Client: The target is cell division protein ZapA: MSRDTGGVAVRVLEREYVIAASGEQRDAVLASADYLNERLRELRRGGRVVGNDRLLVLVALNVVNELLQERSTRLDRSAALERLSALEGRLTAALRTLEPTPHSG

The starting nanobody is: EVQLVESGGGLVQPGGSLTLSCAASGFRFRLYAMAWYRQAPGKKRELVAYINTFGSTKYMKSVKGRFTISRDNAKNSVYLQMNSLRAEDTAVYYCAAGLFFFLPDYWGQGTLVTVSS

A model of the two together, with the target as the first chain:
């Protein structure tokens, strides 16, 4: 009996989940699960949080917060680079208007 | 047993520079956001600089452009480079580590920075 084998098995908090993903996405899915599990194990090791639901919510919030910080930093860098490029273009244009124009030649 | 051990504090003249270091042990350092806090006499402890696990940083407004936080996951260490120091930077500086970005889990004992003529 043929079944779709495009799923990727991951283990999170001692439960197995099969994630629908292409073969091309397999490494990314596994890396994502590893990232999540590292943080879940560390938070559980600290002993301050009880319950798998709470562990998952807190780690998800932490990951989302780090993502939002990274997005903000990239947008700031991108805006700065755009402004520098615009200034460079204006300076280049200004310098060209100062260059002498030959009348005959 | 978690330890955060600050070093590098001392007396420095206004306009001077100082580098603080914090060596961490007893937890998986690369998984924690790291921060420097400071507390001047009679004032509440305040966040100075923060660095997340990806290396993104945030600074309080009065130190932005003068202070730089960095981390070295291979050495389990976080640093604060302090330039153009002013008298109002005088405080005890604390290293802090947290998994959850609102509440540090661990604190160091602090290192004193005095900026005076």
């Amino acid at each position: 009996m043929s079944r779709d084998t495009g799923g990727v098995a991951v283990r999170v908090l001692e439960r197995e989940y099969v994630i629908a993903a292409s073969g091309e996405q397999r490494d990314a899915v596994l890396a994502s699960a590893d990232y999540l599990n590292e943080r879940l194990r560390e938070l559980r090791r600290g002993g301050r949080v009880v319950g798998n639901d709470r562990l998952l919510v807190l780690v998800a919030l932490n990951v989302v917060n780090e993502l939002l910080q990274e997005r903000s930093t990239r947008l700031d860098r991108s805006a700065a680079l755009e402004r520098l490029s615009a200034l460079e273009g204006r300076l280049t244009a200004a310098l060209r208007t100062l260059e002498p124009t030959p009348h005959s030649g | 047993e978690v330890q955060l051990v600050e070093s590098g504090g001392g007396l420095v003249q206004p306009g001077g520079s100082l580098t603080l270091s914090c060596a961490a042990s007893g937890f998986r350092f690369r998984l924690y956001a790291m921060a420097w806090y400071r507390q001047a006499p009679g004032k509440k402890r305040e966040l100075v600089a923060y660095i997340n696990t990806f290396g993104s940083t945030k600074y309080m407004k009065s130190v932005k452009g003068r202070f730089t936080i960095s981390r070295d996951n291979a050495k389990n260490s976080v640093y604060l480079q302090m330039n153009s120091l002013r008298a109002e930077d005088t405080a005890v500086y604390y290293c802090a580590a947290g998994l959850f970005f609102f509440l540090p889990d661990y604190w160091g004992q602090g290192t004193l920075v005095t900026v005076s003529s």

Consultant: Every structure and binding outcome here comes from computation rather than measurement.

Client: For the first trial, can I order F to L at position 100, numbering sequentially along the binder, without worrying about losing binding?

Consultant: Yes, predicted binding improves. In the binder's CDR3 loop, F100 rests against target L58 and L61, whereas L100 meets target L43, L58 and N62. The backbones of binder L99 and F101 gain hydrogen bonds to target N62, and F101 picks up target L61. The smaller hydrophobic side chain may let the loop settle closer. This becomes the baseline.

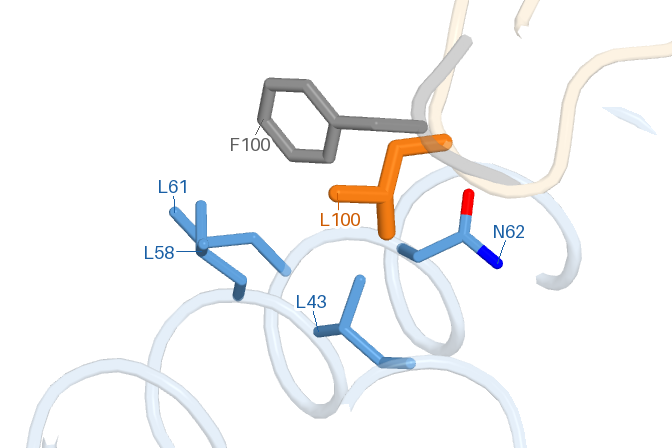
F to L at position 100, with the old side chain gray, the new one orange, and target L43, L58, L61 and N62 blue. In every panel, a dashed line is a polar contact in that particular model; the text goes by what most predictions agree on, which may be fewer bonds.

Client: True or false: R to T at position 28 with F to P at position 101 binds less tightly than the baseline.

Consultant: True, it is predicted to bind far less tightly. In the baseline, binder R28 forms a salt bridge with target E38, and binder F101 lies against target L61, N62 and N65. The variant cannot be placed reliably on the target, so neither swap can be singled out.

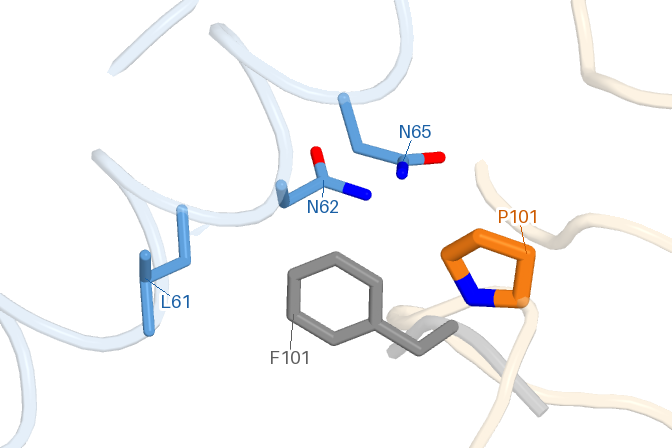
F to P at position 101, with target L61, N62 and N65.

Client: Does F to P at position 101 alone disrupt association with the target?

Consultant: Yes, predicted association is severely disrupted, again with no dependable pose. Proline removes the aromatic ring and backbone NH and restricts the loop's shape, which this baseline apparently cannot accommodate. Binder F101 stays.

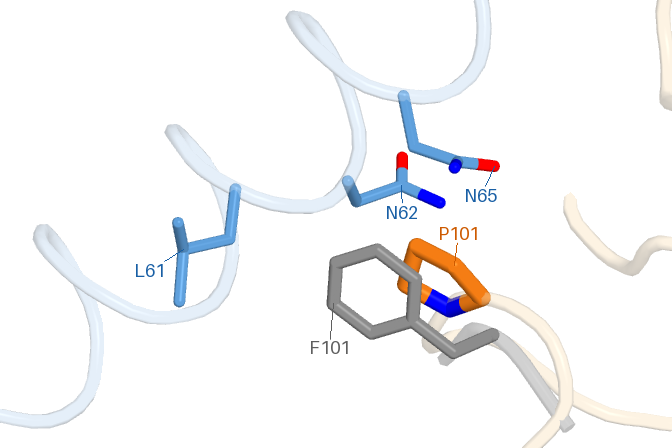
F to P at position 101, beside target L61, N62 and N65.

Client: Does T to R at position 53 tend to improve or spoil binding?

Consultant: It tends to spoil it in the predictions. Binder T53, in CDR2, hydrogen-bonds to target E66 through both side chain and backbone. Arginine only leans on E66, bonds to target Y35 instead, and brings its positive charge near target R39. Lost bonds and repulsion plausibly explain the drop.

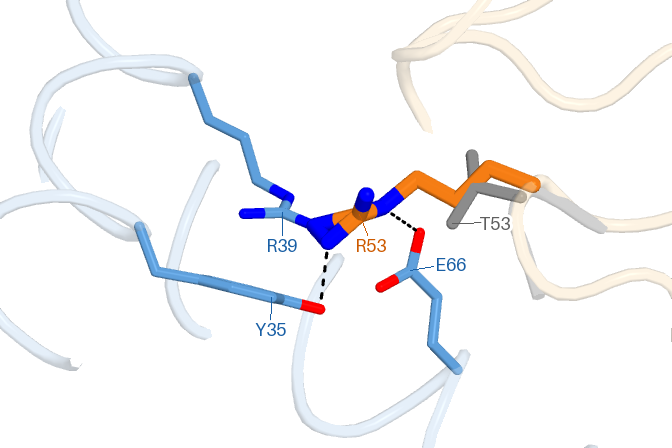
T to R at position 53, with the old binder overlaid on the new pose near target Y35, R39 and E66.

Client: How does F to N at position 54 with F to Q at position 101 look for binding?

Consultant: Very poor; predicted binding deteriorates sharply. Binder F54 normally sits against target Y35, E66 and E70, and binder F101 against target L61, N62 and N65. Replacing both rings with polar amides may sacrifice too much packing, though there is no trustworthy pose to check.

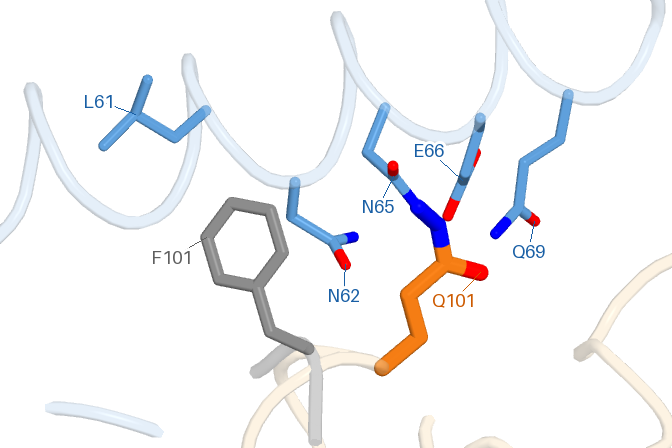
F to Q at position 101, with target L61, N62, N65, E66 and Q69.

Client: Rank F to R at position 27 plus F to K at position 54 against the baseline: which binds more strongly?

Consultant: The baseline, by a wide predicted margin. Binder F27, in CDR1, only grazes target E42 and R45, while binder F54 lies against target Y35, E66 and E70. Positive charges might seem suited to those glutamates, yet no credible complex emerges. The rings may matter for packing or loop shape.

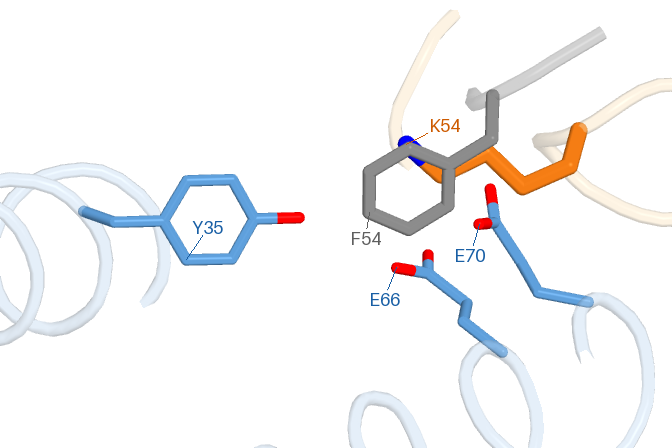
F to K at position 54, with target Y35, E66 and E70.

Client: Can I order G to N at position 26 with S to K at position 56 without losing binding?

Consultant: No, binding is expected to drop. Binder S56 hydrogen-bonds to target E70, but lysine merely brushes target Q69, E70 and S72. Binder position 26 loses its faint touch on target R45. The pose also shifts, bringing binder L103 against target T92, so the cause is hard to localize.

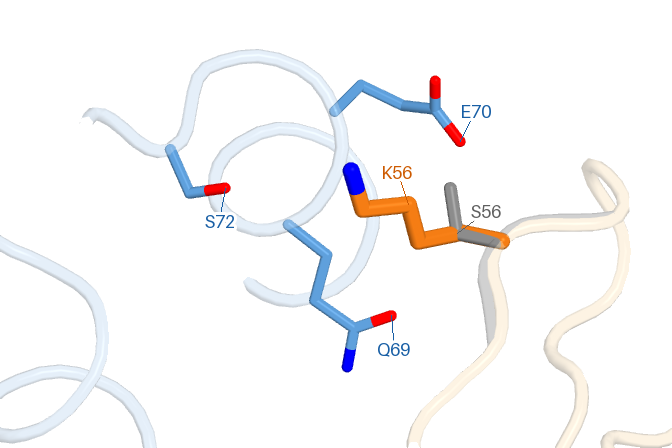
S to K at position 56, with the old binder overlaid on the new pose near target Q69, E70 and S72.

Client: True or false: T to S at position 53 with F to L at position 54 binds less tightly than the baseline.

Consultant: False; it is predicted to bind more tightly. Binder S53 keeps a side-chain hydrogen bond to target E66, though the backbone bond goes. Binder L54 stays against target E66 and E70 but leaves Y35. Smaller residues may fit this helix more comfortably, but the contacts show no clear gain. Both swaps enter the baseline.

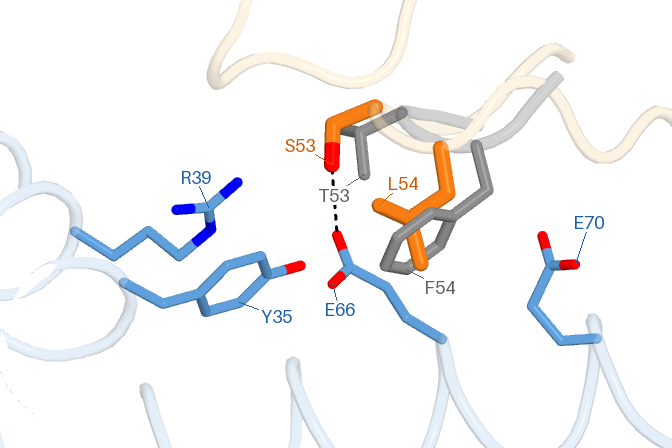
T to S at position 53 and F to L at position 54, with target Y35, R39, E66 and E70.

Client: Does S to R at position 53 with L to N at position 99 disrupt association?

Consultant: Yes, modelled association suffers badly, leaving no reliable pose. The swaps remove the serine bonded to target E66 and the leucine nestled against target E42 and L43. Arginine is already unfavorable at binder position 53 in an earlier trial, and asparagine may suit the leucine's site poorly.

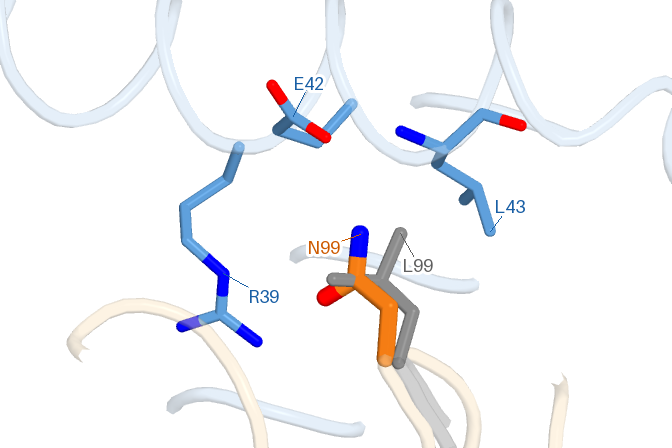
L to N at position 99, with target R39, E42 and L43.

Client: Is L to Y at position 100 likely to improve or spoil binding?

Consultant: It is predicted to spoil it. Binder L100 contacts target L58 and N62; tyrosine retains only L58, and binder F101 loses its backbone hydrogen bond to N62. As with the original phenylalanine, a large ring may keep the loop from seating closely.

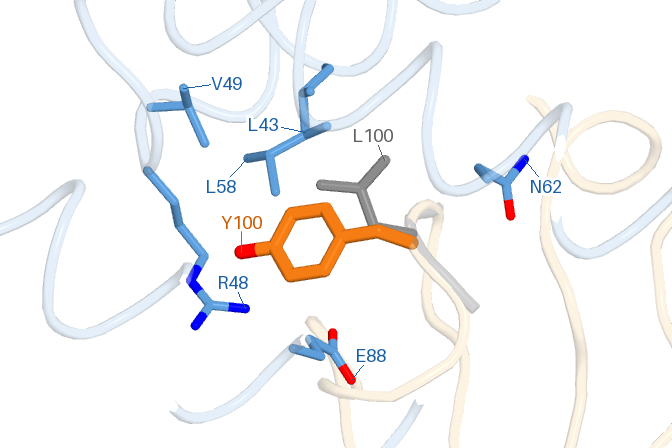
L to Y at position 100, with the old binder overlaid on the new pose near target L43, R48, V49, L58 and N62.

Client: How does R to T at position 28 with R to Y at position 30 look?

Consultant: Poor; computed binding deteriorates. Both CDR1 arginines form salt bridges with target E38. Afterwards, binder T28 hydrogen-bonds to target E42 and binder Y30 to target E38. Neutral hydrogen bonds seem an inadequate substitute for charge pairing on this acidic patch.

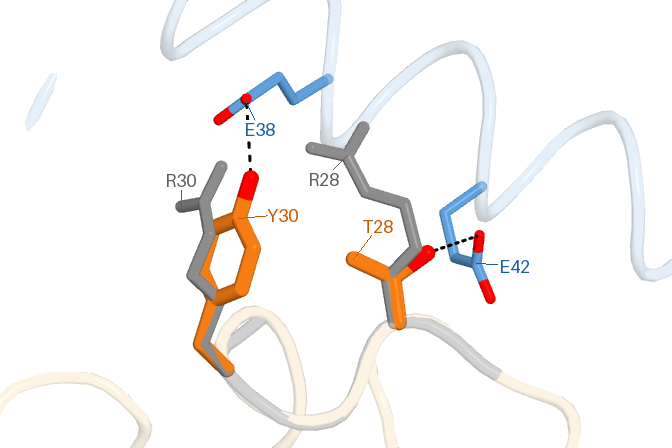
R to T at position 28 and R to Y at position 30, with the old binder overlaid on the new pose near target E38 and E42.

Client: Rank L to N at position 100 against the baseline.

Consultant: The baseline is predicted to bind more strongly. Leucine sits against target L58 and N62, while asparagine hardly reaches target L43 and L58. The side chains are similar in size, which suggests that hydrophobic character matters here too.

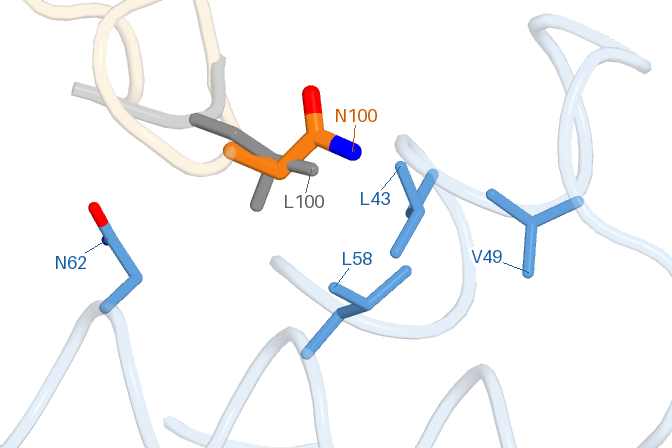
L to N at position 100, with target L43, V49, L58 and N62.

Client: Can I order G to Q at position 98 without worrying about binding?

Consultant: Yes, binding is expected to improve. Neither residue makes a lasting target contact, and binder L54 loses its packing against target E66, so the contacts do not explain the gain. Replacing flexible glycine might steady CDR3. The swap is carried forward.

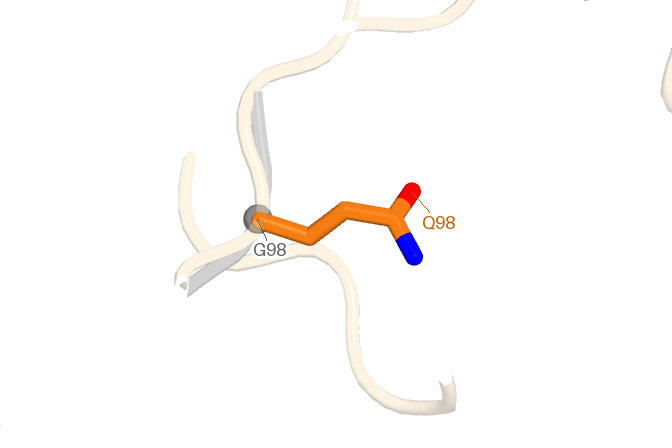
G to Q at position 98, with no target residue close enough to draw.

Client: True or false: F to P at position 101 with L to E at position 103 binds less tightly than the baseline.

Consultant: False; modelled binding is tighter, and both swaps join the baseline. Binder F101 contacts target N62 and N65, whereas P101 settles against target L58 and L61 and makes a backbone hydrogen bond to N65. Binder L103 skims target R48; E103 has no stable partner. Elsewhere, binder Y50 gains a hydrogen bond to target Q69, while binder L100 leaves target L58 and N62.

Proline's nonpolar ring plausibly suits those leucines, yet the same swap fares very badly earlier. The difference could come from binder E103 or from the intervening swaps at positions 53, 54 and 98; no trial separates them.

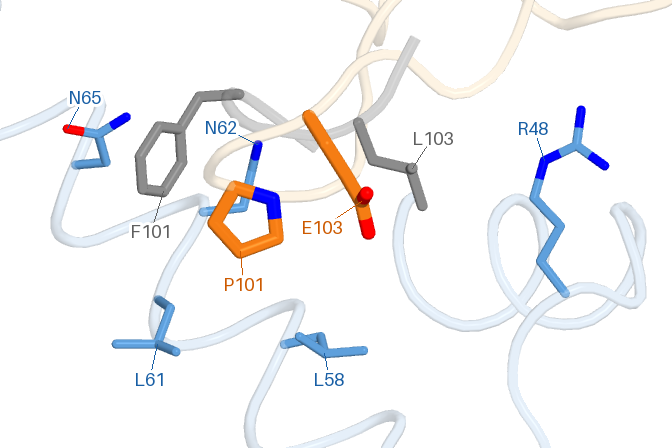
F to P at position 101 and L to E at position 103, with target R48, L58, L61, N62 and N65.

Client: Does L to P at position 31 with S to A at position 53 disrupt association?

Consultant: Yes, predicted association is greatly weakened. Binder L31 lies against target E38 and E42, while proline trades E42 for target R39. Alanine lacks the hydroxyl that bonds to target E66, and binder Y50 loses its bond to target Q69. Lost hydrogen bonds, a constrained CDR1, or both could be responsible.

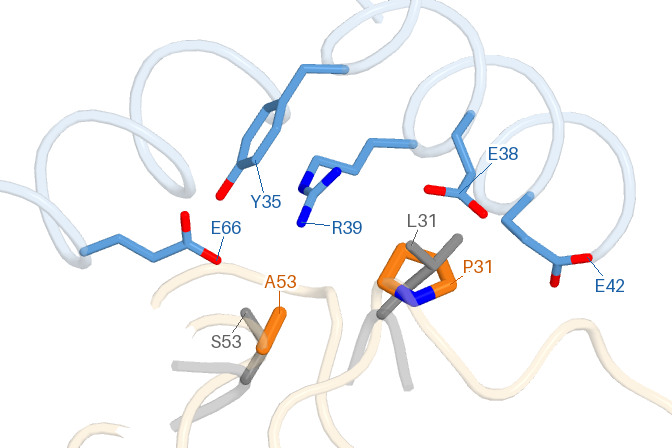
L to P at position 31 and S to A at position 53, with target Y35, E38, R39, E42 and E66.

Client: Does L to H at position 31 with Y to F at position 50 tend to improve or spoil binding?

Consultant: It tends to spoil predicted binding. Histidine keeps contact with target E38 but not E42, and binder R30 loses its salt bridge to E38. Without its hydroxyl, binder F50 cannot hydrogen-bond to target Q69 and scarcely meets it. New bonds from binder S53 to target R39 and binder S56 to Q69 apparently fail to compensate.

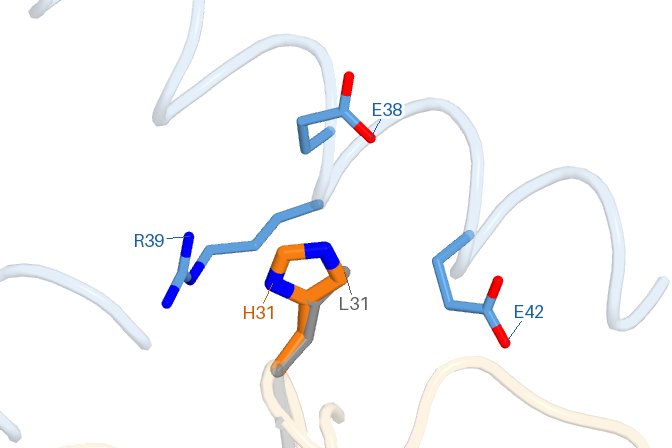
L to H at position 31, with target E38, R39 and E42.

Client: How does Y to F at position 50 with S to Y at position 53 look?

Consultant: Very poor; computed binding falls steeply. Binder position 50 again loses its bond to target Q69. Binder Y53 presses against target Y35 and E66, hydrogen-bonding to Y35 instead of E66, and binder L54 comes off target E70. This echoes arginine at position 53, suggesting that bulk is unwelcome there, although both swaps may contribute.

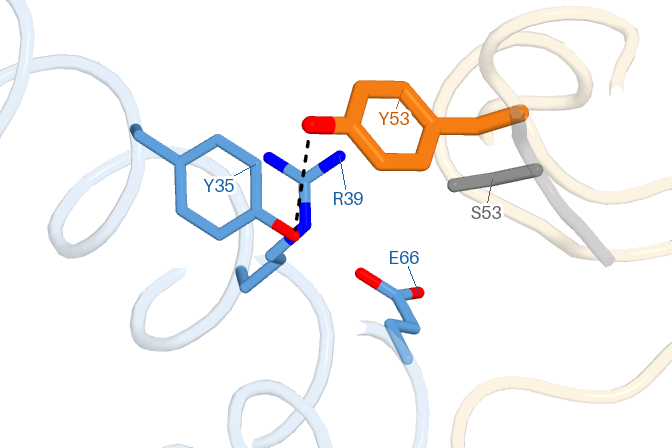
S to Y at position 53, with target Y35, R39 and E66.

Client: Rank R to K at position 28 plus L to V at position 99 against the baseline.

Consultant: The baseline is predicted to be far stronger. Binder K28 still rests on target E42 but lacks arginine's salt bridge to E38. Binder L99 covers target R39, E42 and L43, with a backbone bond to N62; valine only grazes L43 and N62. Binder Y50 and N52 also lose bonds to target Q69 and E70, respectively, although binder E103 gains a salt bridge to target R48. Both swaps look conservative, but their shorter reach may be costly.

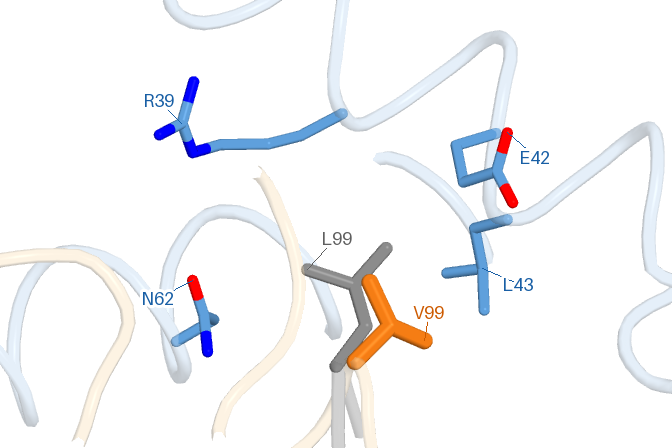
L to V at position 99, with target R39, E42, L43 and N62.

Client: Which design is best overall?

Consultant: The one carrying T to S at position 53, F to L at position 54, G to Q at position 98, F to L at position 100, F to P at position 101 and L to E at position 103. Its predicted binding is far better than the starting design's, with moderate confidence in the modelled interface.

Its sequence is: EVQLVESGGGLVQPGGSLTLSCAASGFRFRLYAMAWYRQAPGKKRELVAYINSLGSTKYMKSVKGRFTISRDNAKNSVYLQMNSLRAEDTAVYYCAAQLLPFEPDYWGQGTLVTVSS

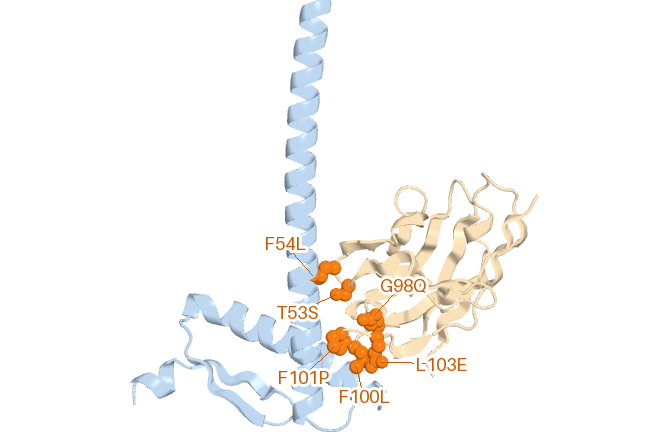
The whole final complex, with the target pale blue, the binder pale orange, and side chains that differ from the start as orange spheres.

Client: What does this target want from a binder?

Consultant: In CDR1, the predictions favor arginines at positions 28 and 30 to pair with target E38, with binder L31 and Y32 against target E42.

In CDR2, they favor hydrogen-bonding side chains: binder Y50 and N52 for target Q69, a small hydroxyl at position 53 for target E66, and binder N52 and S56 for target E70, where binder L54 adds packing.

In CDR3, they favor leucines at positions 99 and 100 against target L43, and backbone bonds to target N62 and N65. Binder P101 suits target L58 and L61, but is favored only alongside the other retained swaps. Binder Q98 helps without a steady contact, and binder D105 and Y106 meet target R48.

They disfavor aromatic rings or asparagine at position 100 and bulk at position 53. Judging from paired swaps, they also discourage replacing the CDR1 arginines, removing the CDR2 hydroxyls, or shortening binder L99.